# A minibinder against N-acetyl-S-hydroxy-L-cysteine reductase

The binder covers a surface of this Bacillales reductase where a helix lies beside several β-strands, mixing nonpolar side chains with charged and polar groups. The 65-residue starting design meets it with one helix and its third strand.

Target sequence: MSDVVNIVVWSKKGCSYCEEVKNYLNEKGFPFQNIDVSEKEKLRDILQVKYGVRHVPVVEIGRGNQYQGITEIGIEHLDLALANHAQIKEAKR

Starting binder, the first lead: SSKTVTAEVIKEENGYAIKVIIIVEEDGEEEEVQIYLTFQPKNAKEKRMIYEDAKVLKEYFEENQ

Co-folded model of the target and the binder:
């Protein structure tokens, strides 16, 4: 299914905001994959190359070759991005 | 039950991607999860790092569930 939304959450141990993001996605029923960067500097290097940040959480949302990274603090940023991508799923054309 | 993880570097028209496929078999049912990470390397060094990044991601998902 080419219009399936792909969600990746970059997180670390002891990150309360990371847990808030994951809980929000679970409550909304959005499946996601977690990448725990704790003690893994190579994983943080990937974030730095891709988004210019080494902090977490970072949420990636995408379909096909269109991806958006959310590096800003605040569930409202994630909620807006999810609504836009879910809207595409509902269109079903 | 079993778990298979692959990570493949894909060259696209305007960049690169790492496609991670995780296949989990349980009670004769198979679930497949795809993770697709896009990259826009700025130089040859960053291009070479994408292949190492794919290996790092493969190893991560093999060890973490």
């Amino acid at each position: 299914m080419s219009d399936v939304v792909n969600i990746v959450v970059w997180s670390k141990k002891g990150c309360s905001y990371c847990e808030e993001v994951k809980n929000y996605l679970n409550e909304k029923g959005f499946p996601f994959q977690n990448i725990d960067v704790s003690e893994k500097e190579k994983l943080r290097d990937i974030l730095q190359v891709k988004y210019g940040v080494r902090h977490v959480p970072v949420v990636e949302i995408g379909r096909g070759n269109q991806y958006q990274g959310i590096t800003e603090i605040g569930i409202e940023h994630l909620d807006l991005a999810l609504a836009n991508h879910a809207q595409i799923k509902e269109a079903k054309r | 039950s079993s778990k298979t993880v692959t990570a493949e570097v894909i060259k696209e028209e305007n960049g690169y991607a790492i496609k991670v496929i995780i296949i989990v078999e349980e009670d004769g049912e198979e679930e497949e999860v795809q993770i697709y990470l896009t990259f826009q390397p700025k130089n040859a060094k960053e291009k070479r790092m994408i292949y190492e990044d794919a290996k790092v991601l493969k190893e991560y998902f093999e060890e973490n569930q």

All structures and outcomes here are a model's predictions, not laboratory measurements.

## 1. Met49Val and Asp53Phe

On the binder helix, Met49 grazes target Val49, and Asp53 rests against target Ile46. The candidate ranks higher and becomes the current lead. Phe53 spans target Asp45, Ile46 and Val49, while binder Val49 remains marginal. A ring probably suits this largely nonpolar patch better than a carboxylate, though neither substitution is tested alone.

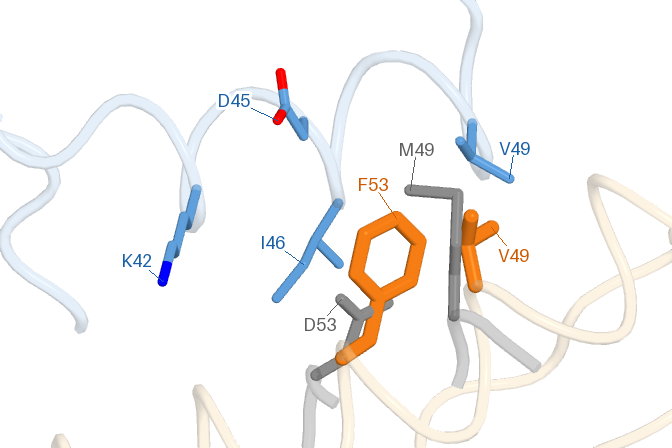
Asp53Phe and Met49Val, old side chains gray and new orange, with target Lys42, Asp45, Ile46 and Val49 in blue. Throughout, dashed lines are the polar contacts of just the one model drawn; the text follows the consensus of the predictions, so the two can differ.

## 2. Phe53Leu and Phe61Arg

Binder Phe53 covers the target helix, and Phe61, two turns along, touches target Ile35. By the model, this candidate is far less likely to bind. No reliable complex emerges, perhaps because leucine covers less surface and arginine brings charge to a nonpolar contact.

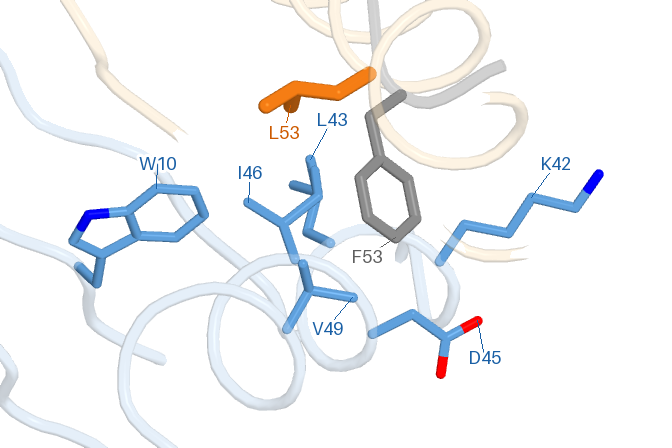
Phe53Leu beside target Asp45, Ile46 and Val49.

## 3. Tyr36Asn and Leu57Glu

The binder strand's Tyr36 lies against target Asn65 and Tyr67, while helical Leu57 meets target Ile46. The pair is computed to be strongly unfavorable, leaving the binder's placement uncertain. Losing an aromatic contact and burying a carboxylate could both contribute.

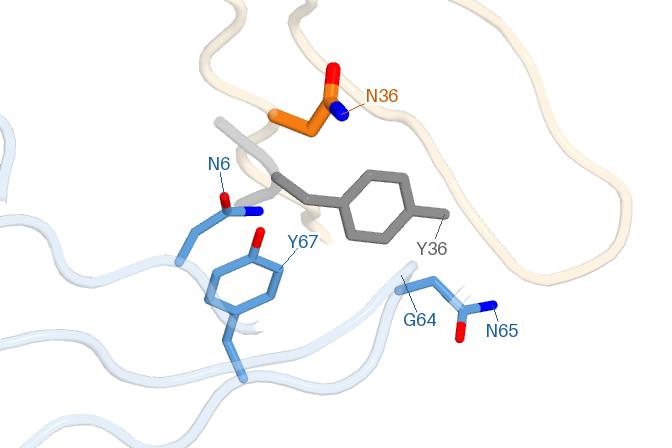
Tyr36Asn near target Asn65 and Tyr67.

## 4. Ile35Gly and Leu37Tyr

In the binder strand, Ile35 contacts target Val8 and Gln33, and Leu37 skims target Trp10, Lys50 and Glu60. The candidate ranks far lower, with no dependable arrangement. Glycine removes a packing side chain and may loosen the strand; tyrosine may crowd its neighbors.

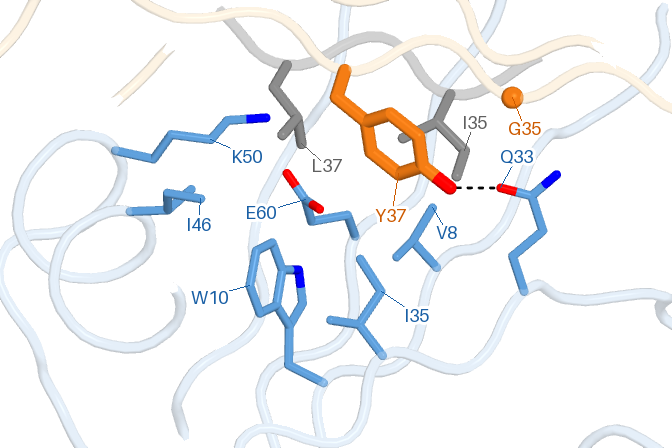
Ile35Gly and Leu37Tyr facing target Val8, Trp10, Gln33 and Glu60.

## 5. Tyr36His and Phe39Lys

Two rings on the binder strand change: Tyr36, against target Asn65 and Tyr67, and Phe39, against target Ile46 and Lys50. The result is computed to be unfavorable. His36 touches target Tyr67 and makes a backbone hydrogen bond to target Lys50, but Lys39 finds no steady partner. Binder Ile35 loses its packing and Thr38 its backbone bond, suggesting that the strand shifts.

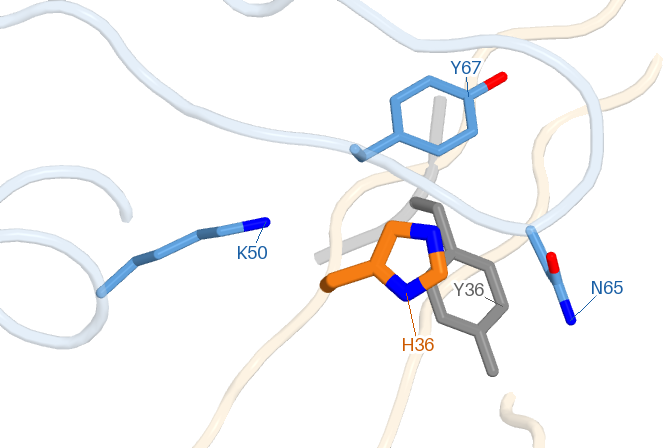
Tyr36His with target Lys50, Asn65 and Tyr67, the old binder superimposed on the new pose.

## 6. Phe53Ile and Phe61Thr

β-Branched residues replace the binder rings that cover the target helix and target Ile35. The candidate ranks far below the current lead and cannot be placed with confidence. Smaller side chains with less preference for a helix plausibly cost both contact and stability.

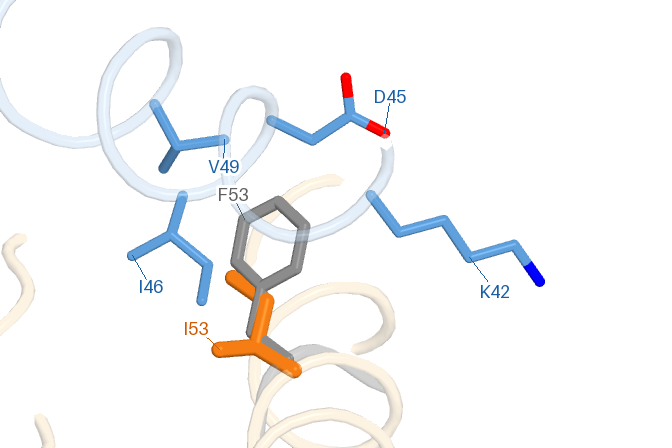
Phe53Ile opposite target Asp45, Ile46 and Val49.

## 7. Glu26His and Gln40Arg

Binder Glu26, in the second strand, and Gln40, in a loop, make no lasting target contact. The ranking is essentially unchanged, and the current lead stays. Neither replacement engages the target, which probably explains the tolerance.

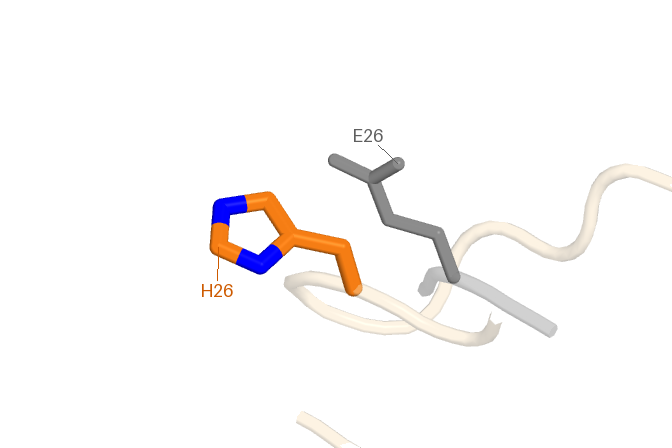
Glu26His, with no target residue near enough to draw.

## 8. Val56Glu and Phe61Leu

Along the binder helix, Val56 sits against target Lys42 and Leu43, and Phe61 against target Ile35. The model finds binding much less likely and settles on no trustworthy complex. Glutamate could pair with lysine but may suit the adjacent leucine poorly, and Leu61 may not fill the ring's place.

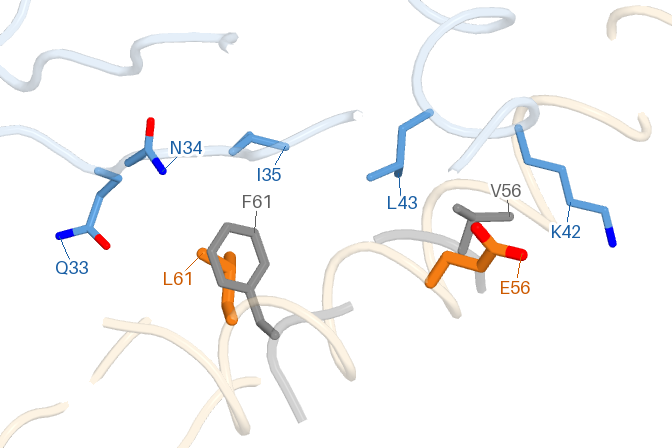
Val56Glu and Phe61Leu near target Ile35, Lys42 and Leu43.

## 9. Val49Phe and Phe53Tyr

Binder Val49 only brushes target Val49, whereas Phe53 covers it along with target Asp45 and Ile46. This candidate ranks lower. Phe49 makes no steady contact, and Tyr53 keeps the two nonpolar partners but loses target Asp45. The extra bulk and hydroxyl apparently find nothing to complement.

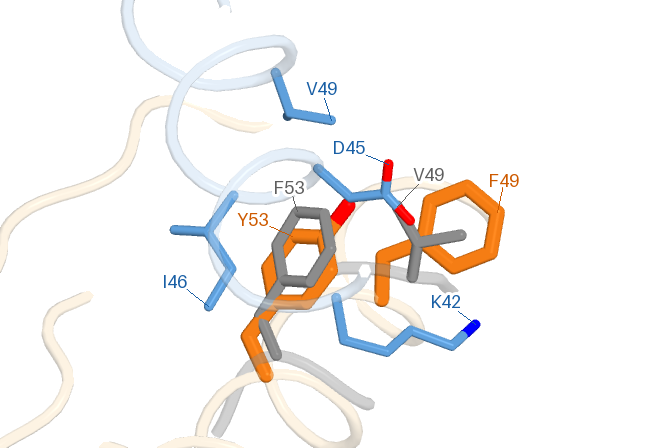
Val49Phe and Phe53Tyr beside target Asp45, Ile46 and Val49.

## 10. Glu52Lys and Phe61Ser

On the binder helix, Glu52 just reaches target Lys42, and Phe61 rests on target Ile35. The pair is computed to be highly unfavorable, with no reliable placement. Repulsion between lysines is possible, but all four candidates lacking Phe61 share this fate, which points toward the missing ring without isolating it.

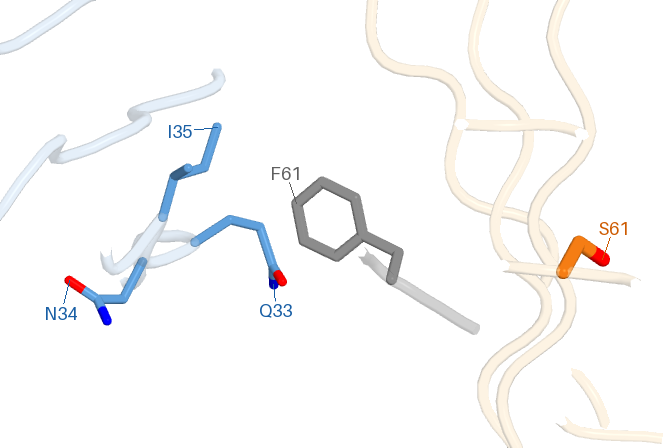
Phe61Ser near target Gln33, Asn34 and Ile35, the variant superimposed on the earlier design's pose.

## 11. Leu37Tyr and Leu57Phe

Binder Leu37 lightly touches target Trp10, Lys50 and Glu60, while Leu57 contacts target Ile46. The candidate is less likely to bind, by the model. Tyr37 now presses on target Glu60, and Phe57 adds target Trp10, so the contacts alone do not explain the decline.

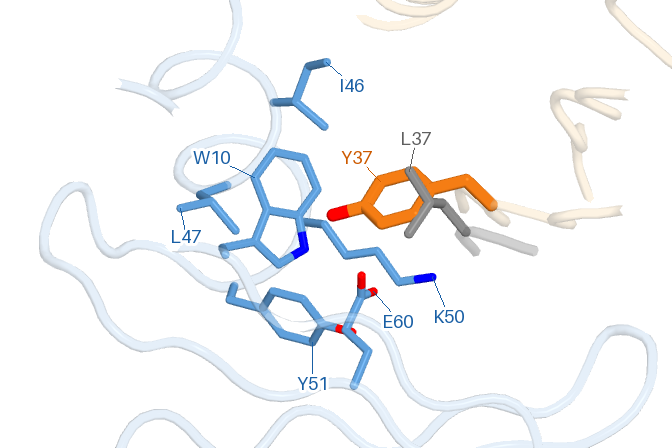
Leu37Tyr among target Trp10, Ile46, Lys50 and Glu60.

## 12. Gln34Thr and Thr38Gln

In the binder strand, Gln34 grazes target Asn6, Gly64 and Tyr67, and Thr38 hydrogen-bonds to target Lys50 through both backbone and side chain. The candidate ranks about level and is not kept. Thr34 gains backbone bonds to target Asn6 and Tyr67, while Gln38 retains only the backbone bond. Gains and losses may cancel.

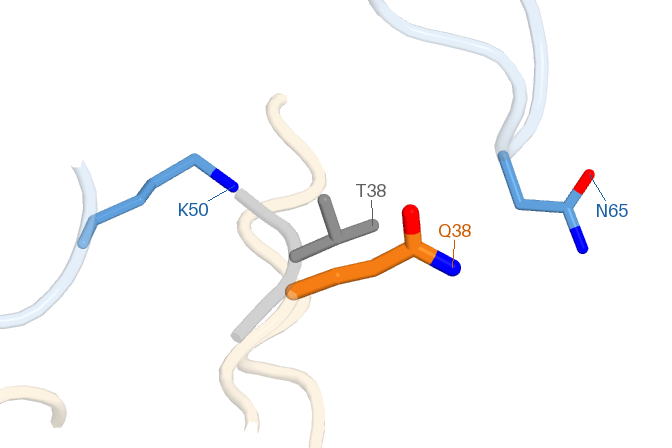
Thr38Gln near target Lys50 and Asn65.

## 13. Gln34Val and Ile35Tyr

Binder Gln34 has only glancing contacts, and neighboring Ile35 lies on target Val8 and Gln33. The pair is computed to be favorable and joins the current lead. Val34 makes backbone hydrogen bonds to target Asn6 and Tyr67. Tyr35 reaches target Val8, Ile35, Glu60 and Tyr67, hydrogen-bonding to the glutamate. Valine may steady the strand while tyrosine matches a partly nonpolar, partly charged site.

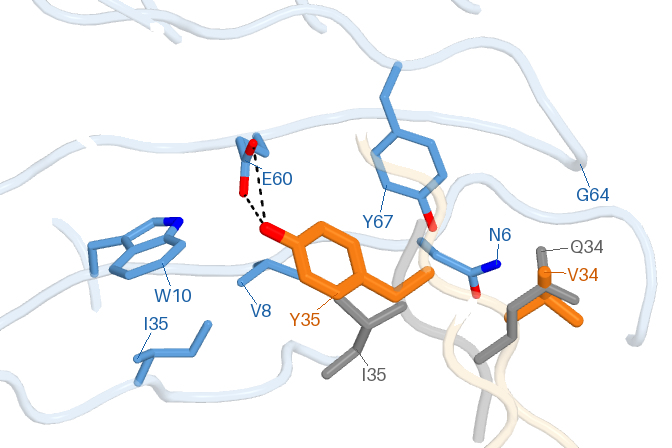
Gln34Val and Ile35Tyr with target Asn6, Val8, Ile35, Glu60 and Tyr67.

## 14. Lys3Pro and Val49Met

Neither Lys3, in a binder loop, nor binder Val49 now touches the target steadily. The candidate ranks higher, and both substitutions are carried forward. Pro3 makes no steady contact, but the restored Met49 reaches target Val49, and binder Val34 gains target Gly64. Methionine's length is a plausible cause, although proline may contribute indirectly.

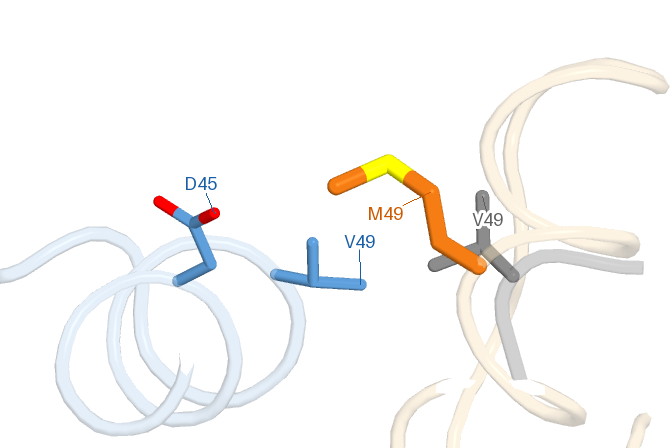
Val49Met opposite target Asp45 and Val49.

## 15. Thr38Glu and Tyr60His

Binder Thr38 bonds to target Lys50. Helical Tyr60 hydrogen-bonds to the target backbone at Asn34 and Asp36 and contacts target Asn34, Ile35 and Leu43. Predicted binding is about as likely as before, so the current lead stands. Glu38 keeps the backbone bond, and His60 keeps the Asn34 bond and Ile35 contact, which may suffice.

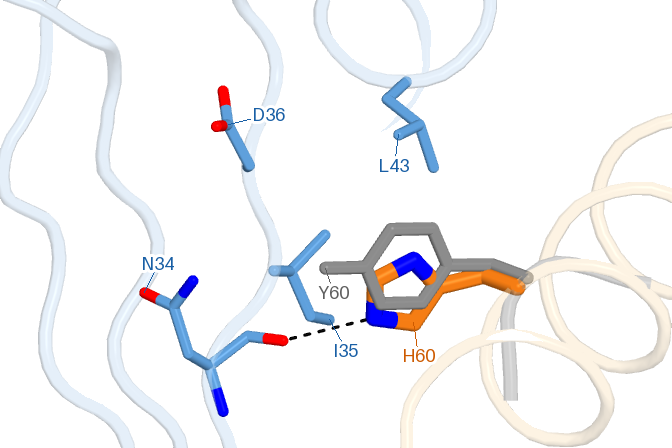
Tyr60His beside target Asn34, Ile35, Asp36 and Leu43.

## 16. Thr38Trp and Glu46Ala

Binder Thr38 has two hydrogen bonds to target Lys50, and helical Glu46 skims target Val49. The candidate ranks much lower. Trp38 keeps the backbone bond and engages target Asn65, while Ala46 has no steady partner. Binder Tyr35 loses a hydrogen bond to target Trp10 present in the current lead, hinting that the added bulk disturbs the strand's fit.

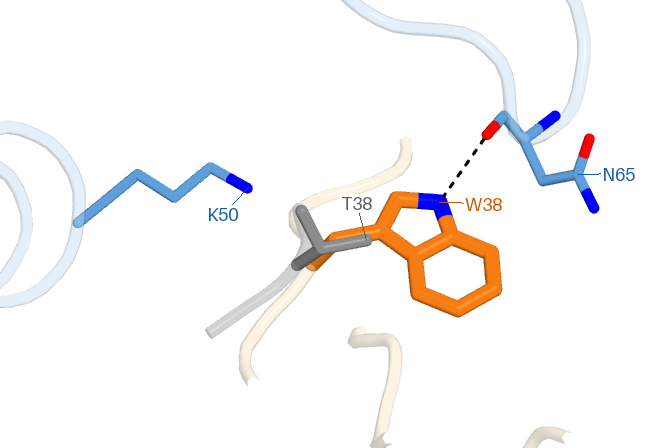
Thr38Trp near target Lys50 and Asn65.

## 17. Tyr35Met and Leu57Met

Binder Tyr35 lies across the target strands, bonding to Trp10 and Glu60 there, and Leu57 touches target Ile46. The change is computed to be strongly unfavorable. Met57 preserves its contact, but Met35 reaches only target Val8 and Gln33. Loss of the ring and its hydroxyl is the likelier explanation.

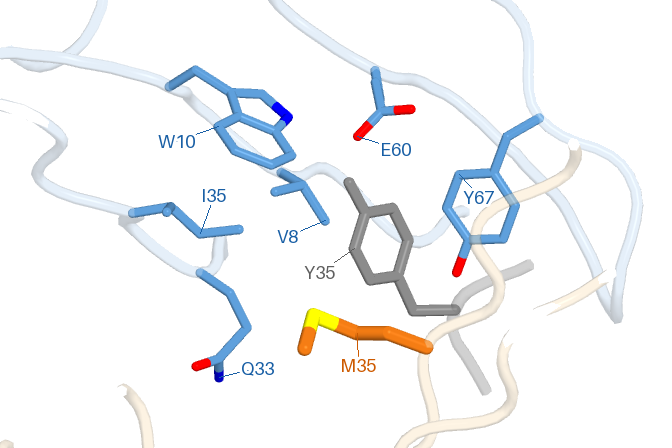
Tyr35Met among target Val8, Trp10, Gln33, Glu60 and Tyr67.

## 18. Leu37Gly and Phe39Leu

Binder Leu37 has only light contacts, whereas Phe39 now covers target Ile46, Val49 and Lys50. Binding is far less likely, by the model. Both replacements touch only target Lys50, glycine faintly, and binder Val34 loses its backbone bond to target Tyr67. Reduced nonpolar coverage and a more flexible strand may combine.

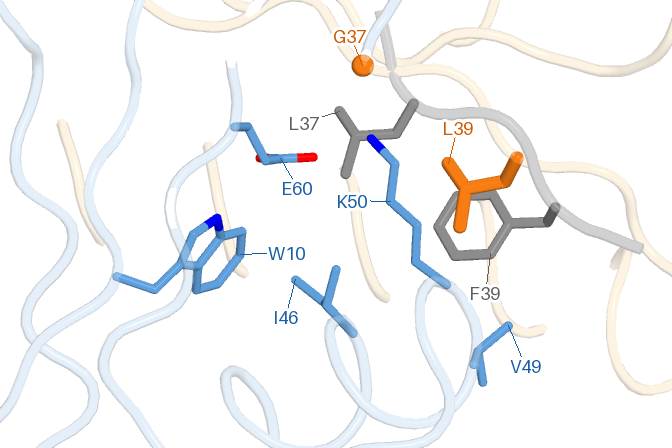
Leu37Gly and Phe39Leu facing target Trp10, Ile46, Val49 and Lys50.

## 19. Tyr36Ile and Leu37Tyr

Binder Tyr36 rests on target Asn65 and Tyr67, and Leu37 brushes target Trp10, Ile46, Lys50 and Glu60. The candidate ranks far lower. Ile36 keeps both partners and adds target Gly64. Tyr37 presses against target Trp10 and Glu60, and binder Tyr35 loses its hydrogen bonds to both, suggesting that the tyrosines compete for one site.

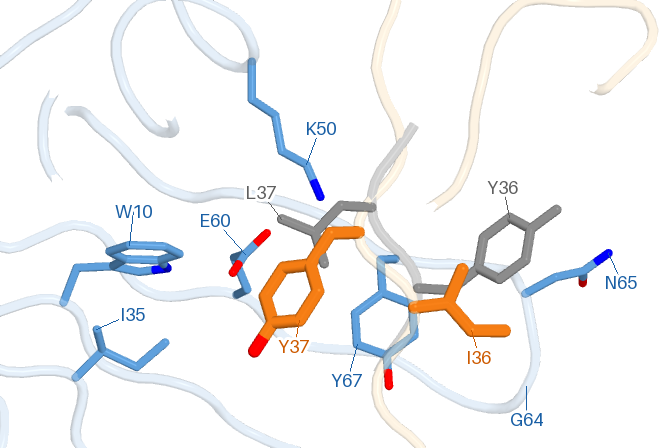
Tyr36Ile and Leu37Tyr with target Trp10, Glu60, Asn65 and Tyr67.

## What the target wants from a binder

Candidate 14 is the best design and ranks far above the start. It carries Lys3Pro, Gln34Val, Ile35Tyr and Asp53Phe.

Final binder: SSPTVTAEVIKEENGYAIKVIIIVEEDGEEEEVVYYLTFQPKNAKEKRMIYEFAKVLKEYFEENQ

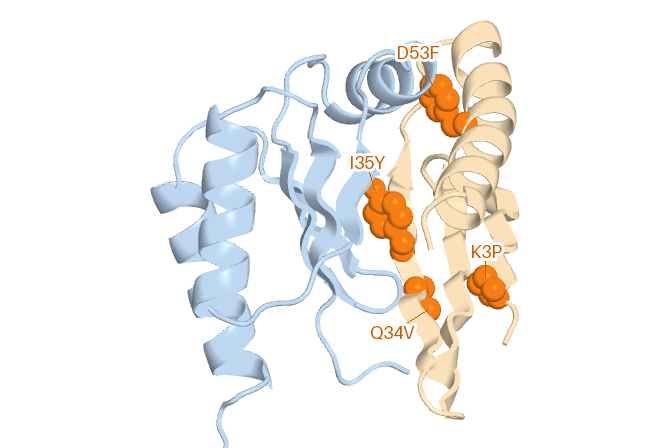
The final complex, target pale blue and binder pale orange, with side chains that differ from the start as orange spheres.

The predictions favor nonpolar cover for the target helix around Ile46 and Val49, supplied by binder Phe39, Met49, Phe53 and Leu57, with Val56 against target Leu43. Over the target strands, they favor rings: binder Tyr35 bonding to target Trp10 and Glu60, Tyr36 against target Tyr67, and Phe61 against target Ile35. Backbone hydrogen bonds from binder positions 34 and 38, and a hydrogen-bonding ring at 60, complete the interface.

Because substitutions come in pairs, individual preferences remain inferences. The predictions tolerate glutamine or glutamate at binder position 38 and histidine at 60. They argue against charge at the nonpolar contacts, smaller replacements for the phenylalanines, glycine in the contacting strand, tyrosine at 37 and tryptophan at 38.